The site on this DUF4019 domain-containing protein from Sphingomonas poses a problem of mixed chemistry. Aromatic and aliphatic side chains from helices, strands and a loop lie beside both acidic and basic groups, so a binder has to cover a greasy surface while accommodating the charges along its edge.

The target sequence, possibly one domain of the protein, is MFSNLIVAVSALVVADPSNVAVEAAAGEWVALVDQQKWADSWSEAGALFRSQITSVQWAAAVQPVRTPLGVVHSRKLQKVTPTKSLPGAPDGDYRIVEFRTAFANKADAFETVILAREASGWAVNGYFVR

The starting design, a helical minibinder of 70 residues, is SVIARLRALLRNPRVRPLFIIFMPGILIEYERRREEGEDSEEAERELEEALEQFIRFIRRVLSEESSSSQ

Co-folded model of the target and the binder:
């Protein structure tokens, strides 16, 4: 008596485990920016970020950069770079997360999210889009 | 040069913490590309554009501080 076992082989994208938490933290935070939730994105940022800029200053700085770009069509992780040193910042445990992002009004954009390791997890310390 | 301009800006203690918010990924990638001997012409252009965006950000923040302080 033969048992036919149908093995469904799923193509699993296996991410580097050291990057999974970092990418998730970056993606969750940048989704607040996508929704134009400037104050929430400030509140959810890291302690160093929040100590350097007020919520009002952040909204005034980021809104003119992001609002003209329109809705996000796609965002793809390009690179995660670990570093202990950033110019102008204390030494620490940082991750530089780079995305290639298509916006409605800019089809070929690049986003950089800087994460710092805090006791509670990875927290955003910086954001740049070009 | 863009790097010299950036270093001059970062001497200001109010500007230095704002830099971490906006520029470090591009600057680190630019320096890495130069150290690895890659063509830096595109990287230099990208860094120059990023520096100009950073200068606009600084101006917005400093203008808001002046308005708040009255």
């Amino acid at each position: 008596m033969f048992s036919n076992l149908i093995v469904a082989v799923s193509a699993l994208v296996v991410a580097d485990p050291s990057n999974v938490a970092v990418e998730a933290a970056a993606g969750e935070w940048v989704a607040l920016v996508d929704q134009q939730k400037w104050a929430d994105s400030w509140s959810e940022a890291g302690a160093l970020f929040r100590s350097q800029i007020t919520s009002v200053q952040w909204a005034a700085a980021v809104q003119p950069v992001r609002t003209p770009l329109g809705v996000v069509h796609s965002r793809k992780l390009q690179k995660v770079t670990p570093t202990k040193s950033l110019p102008g910042a204390p030494d620490g445990d940082y991750r530089i997360v780079e995305f290639r992002t298509a916006f409605a009004n800019k089809a070929d954009a690049f986003e950089t999210v800087i994460l710092a390791r805090e006791a509670s997890g990875w927290a955003v310390n910086g954001y740049f889009v070009r | 040069s863009v790097i010299a301009r950036l270093r001059a800006l970062l001497r200001n203690p109010r500007v230095r913490p704002l830099f971490i918010i906006f520029m470090p990924g591009i600057l680190i990638e630019y320096e890495r590309r130069r150290e690895e001997g890659e063509d830096s012409e595109e990287a230099e252009r990208e860094l120059e554009e990023a520096l100009e965006q950073f200068i606009r950000f600084i101006r917005r923040v400093l203008s808001e501080e002046s308005s708040s302080s009255q």

The binder meets the site with its second and third helices. All structures and effects described here come from comparing computed models, and none has been measured. Each round modifies the baseline, the best design up to that point, which is initially the starting design.

Round 1 makes I26M in the binder's second helix, where isoleucine rests against target F128. Predicted binding is essentially unchanged. Methionine keeps that contact and also reaches target R130, so either hydrophobic side chain seems adequate. The baseline retains isoleucine.

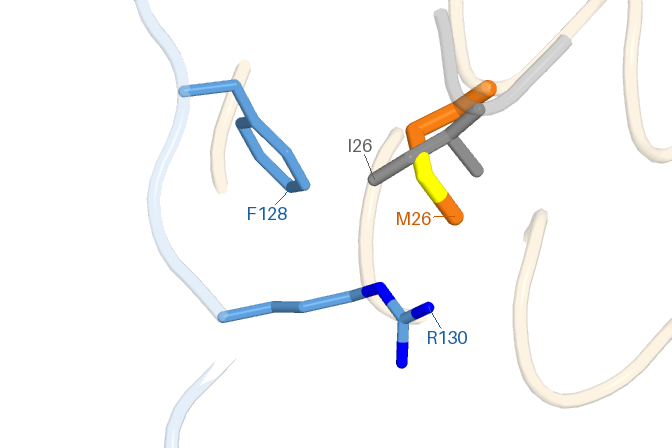
I26M beside target F128 and R130, with the old side chain in gray, the new one in orange and target residues in blue. Dashes in these pictures mark polar contacts in a single prediction; some don't hold up in repeat predictions, and the text doesn't count them.

Target F128 is also touched by Q53, on the binder's third helix, and round 2 tries Q53F. The variant is predicted to bind more weakly and has no reliable placement on the target. A rigid ring may fit poorly where a flexible side chain can adjust. The change is dropped.

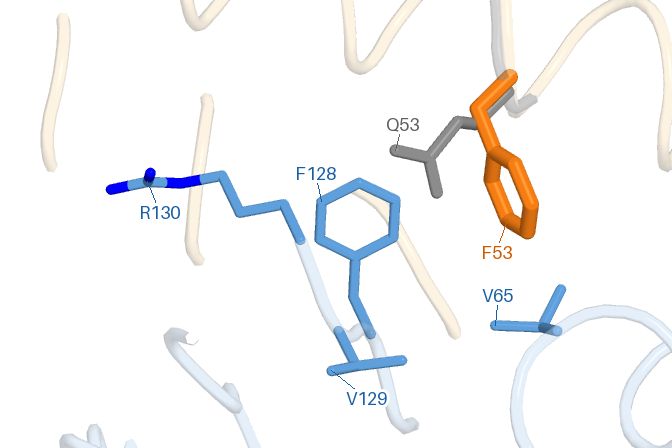
Q53F laid onto the baseline pose, near target V65, F128 and R130.

In round 3, I20Q puts an amide on the second helix where isoleucine contacts A89 in a target loop. Predicted binding stays about level. Glutamine still meets A89 and adds target L48, suggesting that the position is exposed enough to accept a polar tip. Isoleucine stays.

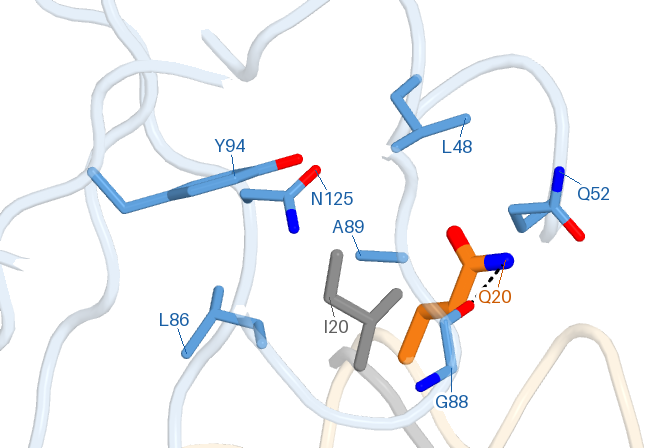
I20Q with target L48, Q52 and A89 around it.

Round 4 combines I21V/Q53R. Binder I21 lies against target F49 and I53 and makes a backbone-to-backbone hydrogen bond with target Y127, while binder Q53 touches F128. Predicted binding is reduced, and the model cannot place the variant with confidence. Valine might underfill the hydrophobic patch, but this round cannot separate the two changes. Neither is kept.

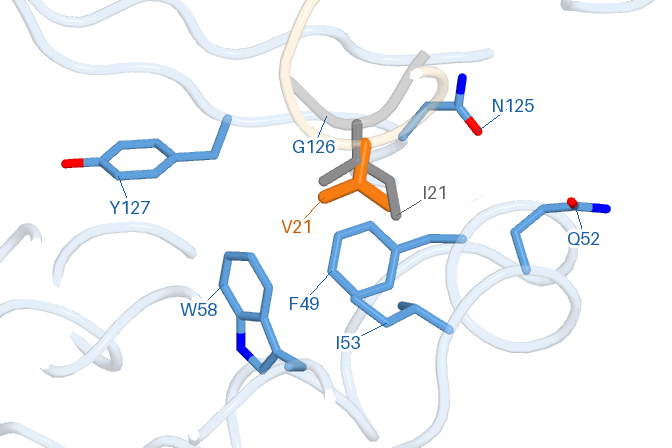
I21V among target F49, I53 and Y127.

Round 5 pairs F22L/E65D, replacing a second-helix ring that contacts target F128 and a third-helix glutamate that hydrogen bonds to target Q57. The pair is expected to reduce affinity, and no dependable pose emerges. Either the smaller hydrophobe or the shorter acid could fall short of its partner. Both are discarded.

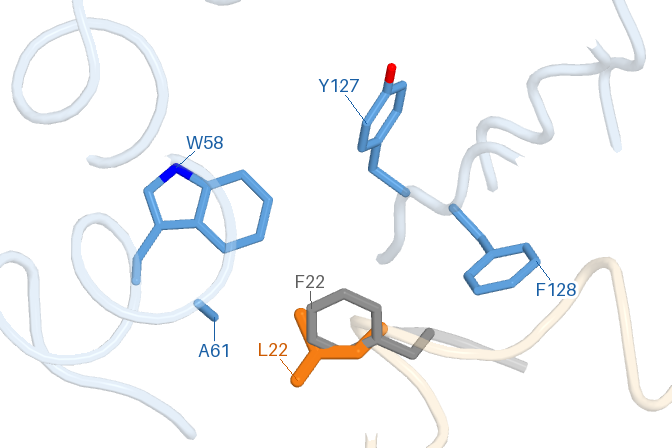
F22L near target W58, A61, Y127 and F128.

Round 6 tries I21Q/Q53Y, at the binder positions that touch target F49 and I53, and target F128, respectively. Predicted binding is sharply reduced, with no clear docking arrangement. An amide in a hydrophobic patch could be costly, as could another ring at 53, though their shares are unknown. The baseline stands.

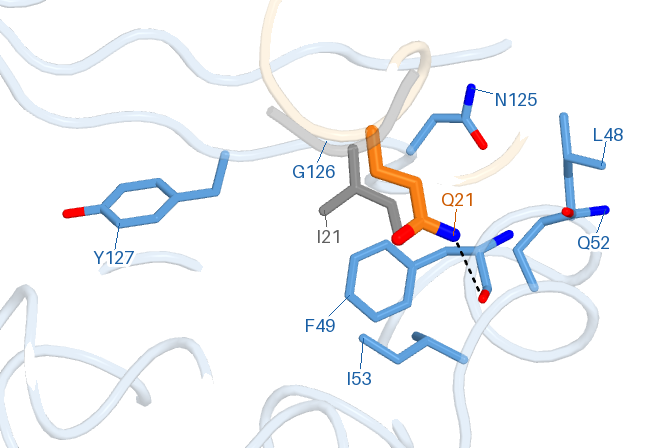
I21Q facing target F49, I53 and Y127.

Round 7 makes F22S alone, removing the binder ring that meets target F128. This design is predicted to bind more weakly and lacks a trustworthy pose, so it is set aside. With the change isolated, it is reasonable to infer that position 22 needs substantial nonpolar surface, which would also fit the earlier leucine variant.

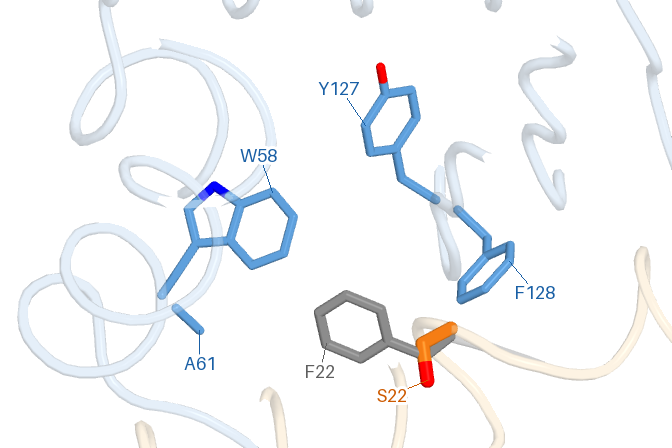
F22S with target W58, A61, Y127 and F128.

Round 8 introduces R16N/I28L in the second helix. Binder R16 has no consistent partner on the target, whereas I28 nestles against target L86, P87 and I96. Predicted binding falls steeply and the placement becomes uncertain. Leucine's different branching might spoil a close fit, but asparagine could equally unsettle the helix. Neither change goes forward.

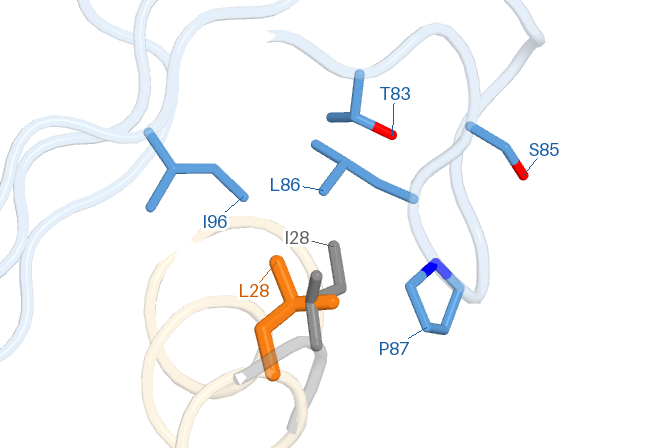
I28L beside target L86, P87 and I96.

In round 9, L27M replaces a second-helix leucine that leans on target P87. Predicted binding is about the same. Methionine finds no lasting contact, while elsewhere binder E29 forms a salt bridge with target R130 and binder E64 touches target V56. The proline contact may be modest or its loss offset, and leucine remains.

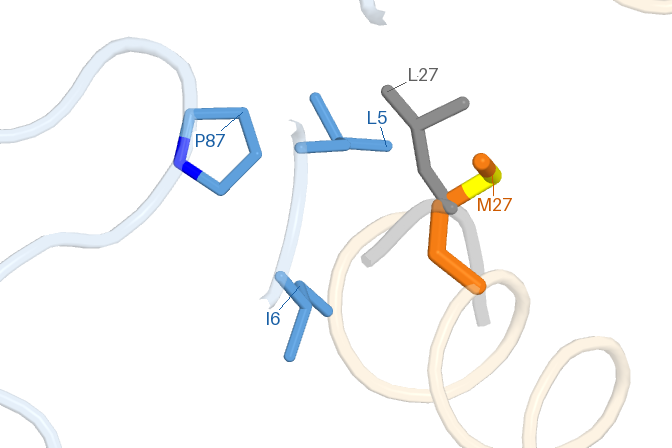
L27M with target P87, L5 and I6.

Round 10 makes R14L, early in the second helix, where arginine hydrogen bonds to the backbone of target Q52. The change is expected to reduce affinity, and the model no longer settles on a pose. Leucine's side chain cannot donate a hydrogen bond, which is a plausible explanation. Arginine is retained.

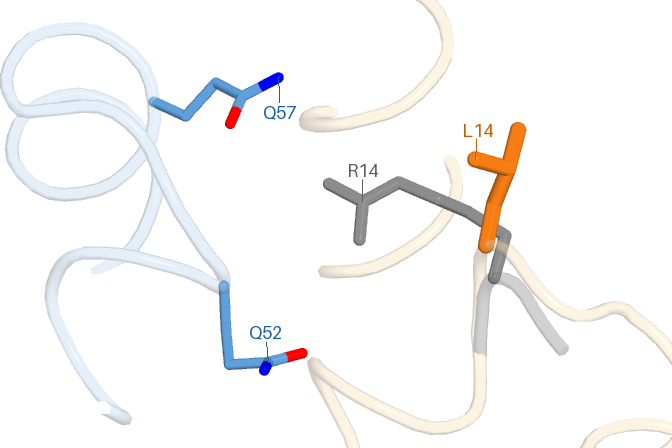
R14L next to target Q52 and Q57.

Round 11 combines P17G/E46D. Binder P17, in the second helix, contacts target Q52, and binder E46, in the third, forms a salt bridge with target R130. Predicted binding is improved. Glycine only grazes Q52, aspartate keeps the salt bridge and also lies against R130, and binder R14 gains a hydrogen bond to target Q57. Removing proline may let the helix adjust, or the shorter acid may sit more snugly, but neither can be credited separately. Both enter the baseline.

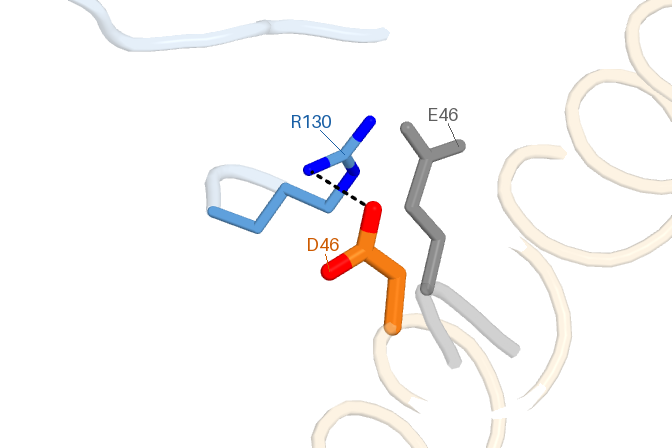
E46D beside target R130.

Round 12 tries L27K, again at the binder leucine resting on target P87. Predicted binding is probably reduced. Lysine scarcely reaches the proline, although binder I20 picks up target Q52. Since methionine gives up the same contact without evident cost, any penalty may come from placing a charge beside the nonpolar loop. The change is not adopted.

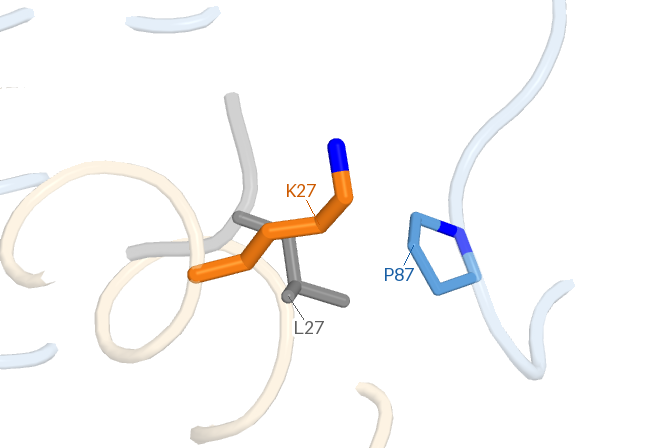
L27K near target P87.

Round 13 makes G25K/Q53M. Binder G25, on the second helix, just brushes the target's strand residues T112 and I114, and Q53 is the glutamine first seen against target F128. The variant is predicted to bind much more weakly and has no convincing pose. Lysine may crowd the strands, although methionine's part cannot be separated out. Both are dropped.

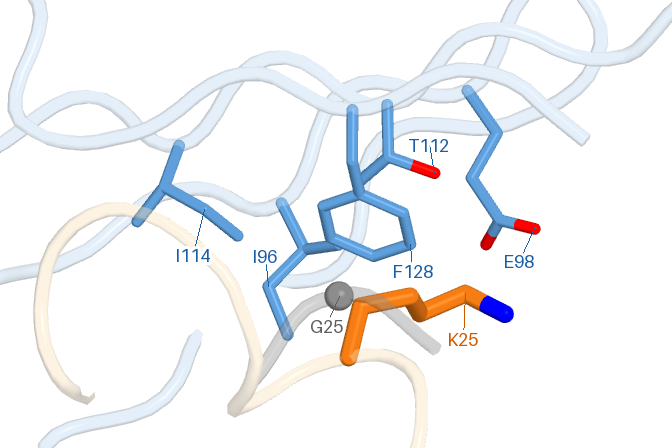
G25K facing target I96, E98, T112, I114 and F128.

In round 14, E29D shortens a second-helix acid that, in the current baseline, bridges to target R130 but also lies near the like charge of target E98. This is expected to enhance affinity. Aspartate keeps the bridge, contacts target F128 and is no longer close to E98, so it plausibly preserves the attraction with less repulsion.

The surroundings shift as well. Binder R32 and R33 approach target R130, binder A50 leaves target F128, and binder I21 loses both its contact with target I53 and its backbone bond to Y127. E29D joins the baseline.

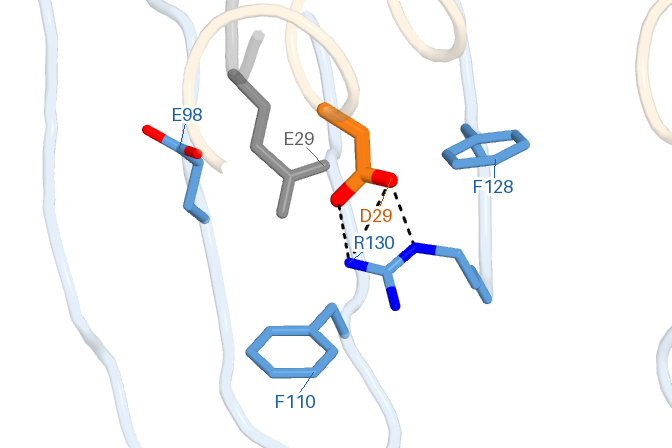
E29D among target E98, F110, F128 and R130.

Round 15 tests G25Y alone, at the binder glycine that now skims target T112, I114 and F128. Predicted binding is greatly reduced. Tyrosine does reach target I96, E98 and T112, hydrogen bonding to E98, and binder I21 and A50 recover their lost contacts. However, binder L18 and F22 leave target I53, and binder F19 leaves target G88. The ring probably displaces a helix that glycine allows to lie close, a reading that also suits the lysine variant. Glycine stays.

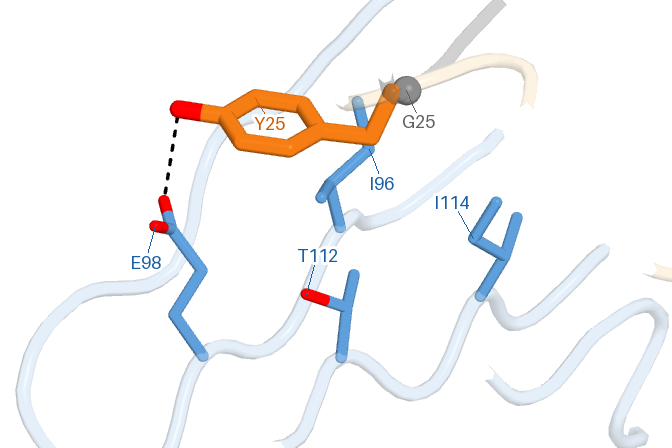
G25Y with the old binder laid onto the new pose, beside target I96, E98, T112 and I114.

Round 16 makes R33M, replacing a second-helix arginine that lies against target R130 despite their like charges. The design is predicted to bind far more weakly. Methionine still touches R130 and binder A50 regains target F128, so the contacts do not explain the loss. The baseline keeps arginine.

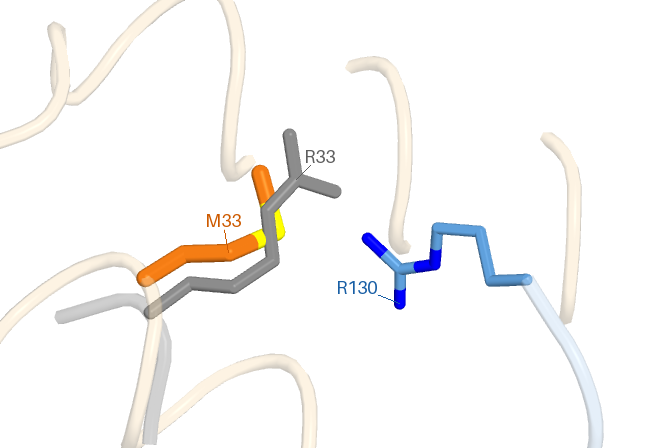
R33M alongside target R130.

In round 17, F19R swaps out the second-helix ring that covers target P87 and G88. Predicted binding drops sharply, leaving no well-defined pose. Aromatic rings stack well on proline and on exposed glycine backbone, and a flexible, charged side chain is probably a poor substitute. Phenylalanine is kept.

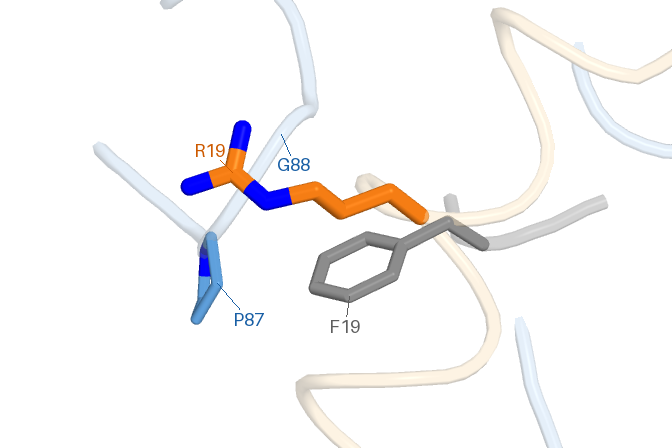
F19R laid onto the baseline pose at target P87 and G88.

Round 18 tries R14Y, where the binder's arginine now hydrogen bonds to both target Q57 and the backbone of Q52. The change is expected to reduce affinity substantially. Tyrosine makes only glancing contact with Q57, binder F19 comes off the target loop, and binder I20 loses target L48. Together with the leucine result, this suggests that arginine's reach and hydrogen bonding help position the helix. The baseline is unaltered.

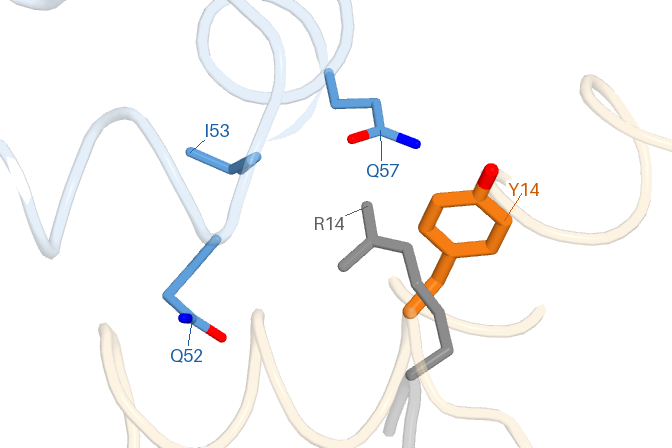
R14Y near target Q52, I53 and Q57.

Round 19 makes Q53R alone, on a baseline in which this third-helix glutamine has no persistent target contact. Predicted binding is greatly improved, and the change is kept. Arginine lies against target V65, probably using its long aliphatic stem while its charge stays solvated. Binder A50 returns to target F128, and binder R32 moves away from target F110 and R130 toward K79. The same change was part of the unfavorable pair in round 4, so either I21V was responsible there or arginine depends on the changes accepted since.

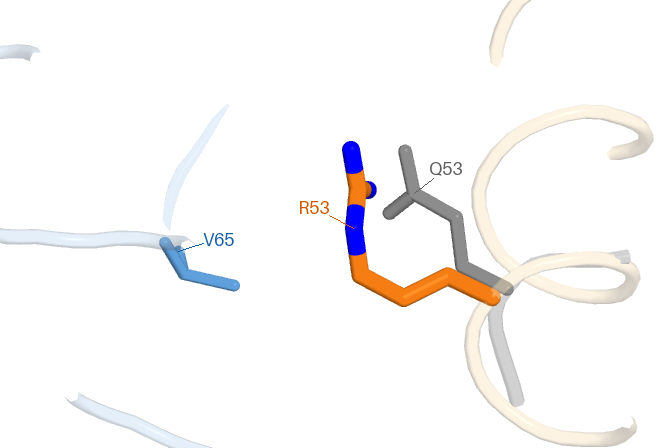
Q53R beside target V65.

The best design overall carries P17G/E29D/E46D/Q53R. It is predicted to bind much more tightly than the starting design, with a confidently modelled interface.

Its sequence is SVIARLRALLRNPRVRGLFIIFMPGILIDYERRREEGEDSEEAERDLEEALERFIRFIRRVLSEESSSSQ

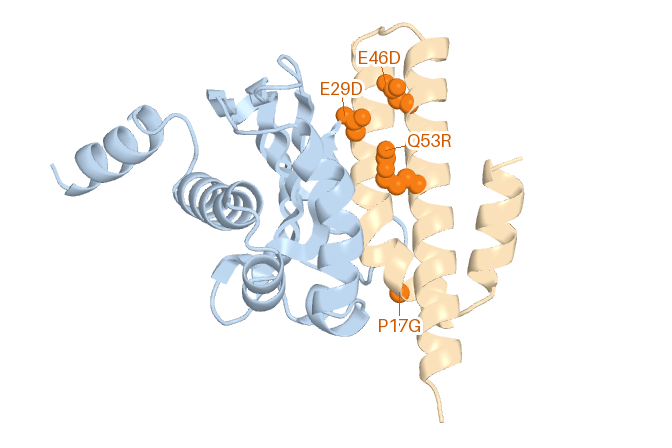
The final complex, with the target in pale blue, the binder in pale orange and the side chains that differ from the start as orange spheres.

The predictions favor a binder whose second helix lays hydrophobic side chains closely across this site. They favor phenylalanine at binder 19, over target P87 and G88, and at 22, which ends up against target I53, W58 and A61. Isoleucine is the safer choice at binder 21, on target F49, and at 28, on target I96, although both were varied only in pairs. Binder 25 appears to need glycine's small size. There is more latitude at 20, which accepts glutamine, and at 26 and 27, which accept methionine.

Around that core, the models prefer arginine at binder 14 to hydrogen bond with target Q52 and Q57, at 53 to reach target V65, and, for unclear reasons, at 33. Target R130 is best served by a short acid at binder 29 that stays clear of target E98, while aspartate at 46 and glycine at 17 are supported only together. The predictions argue against bulk at 25, a ring at 53, loss of the rings at 19 or 22, replacement of arginine at 14 or 33, and probably a positive charge at 27.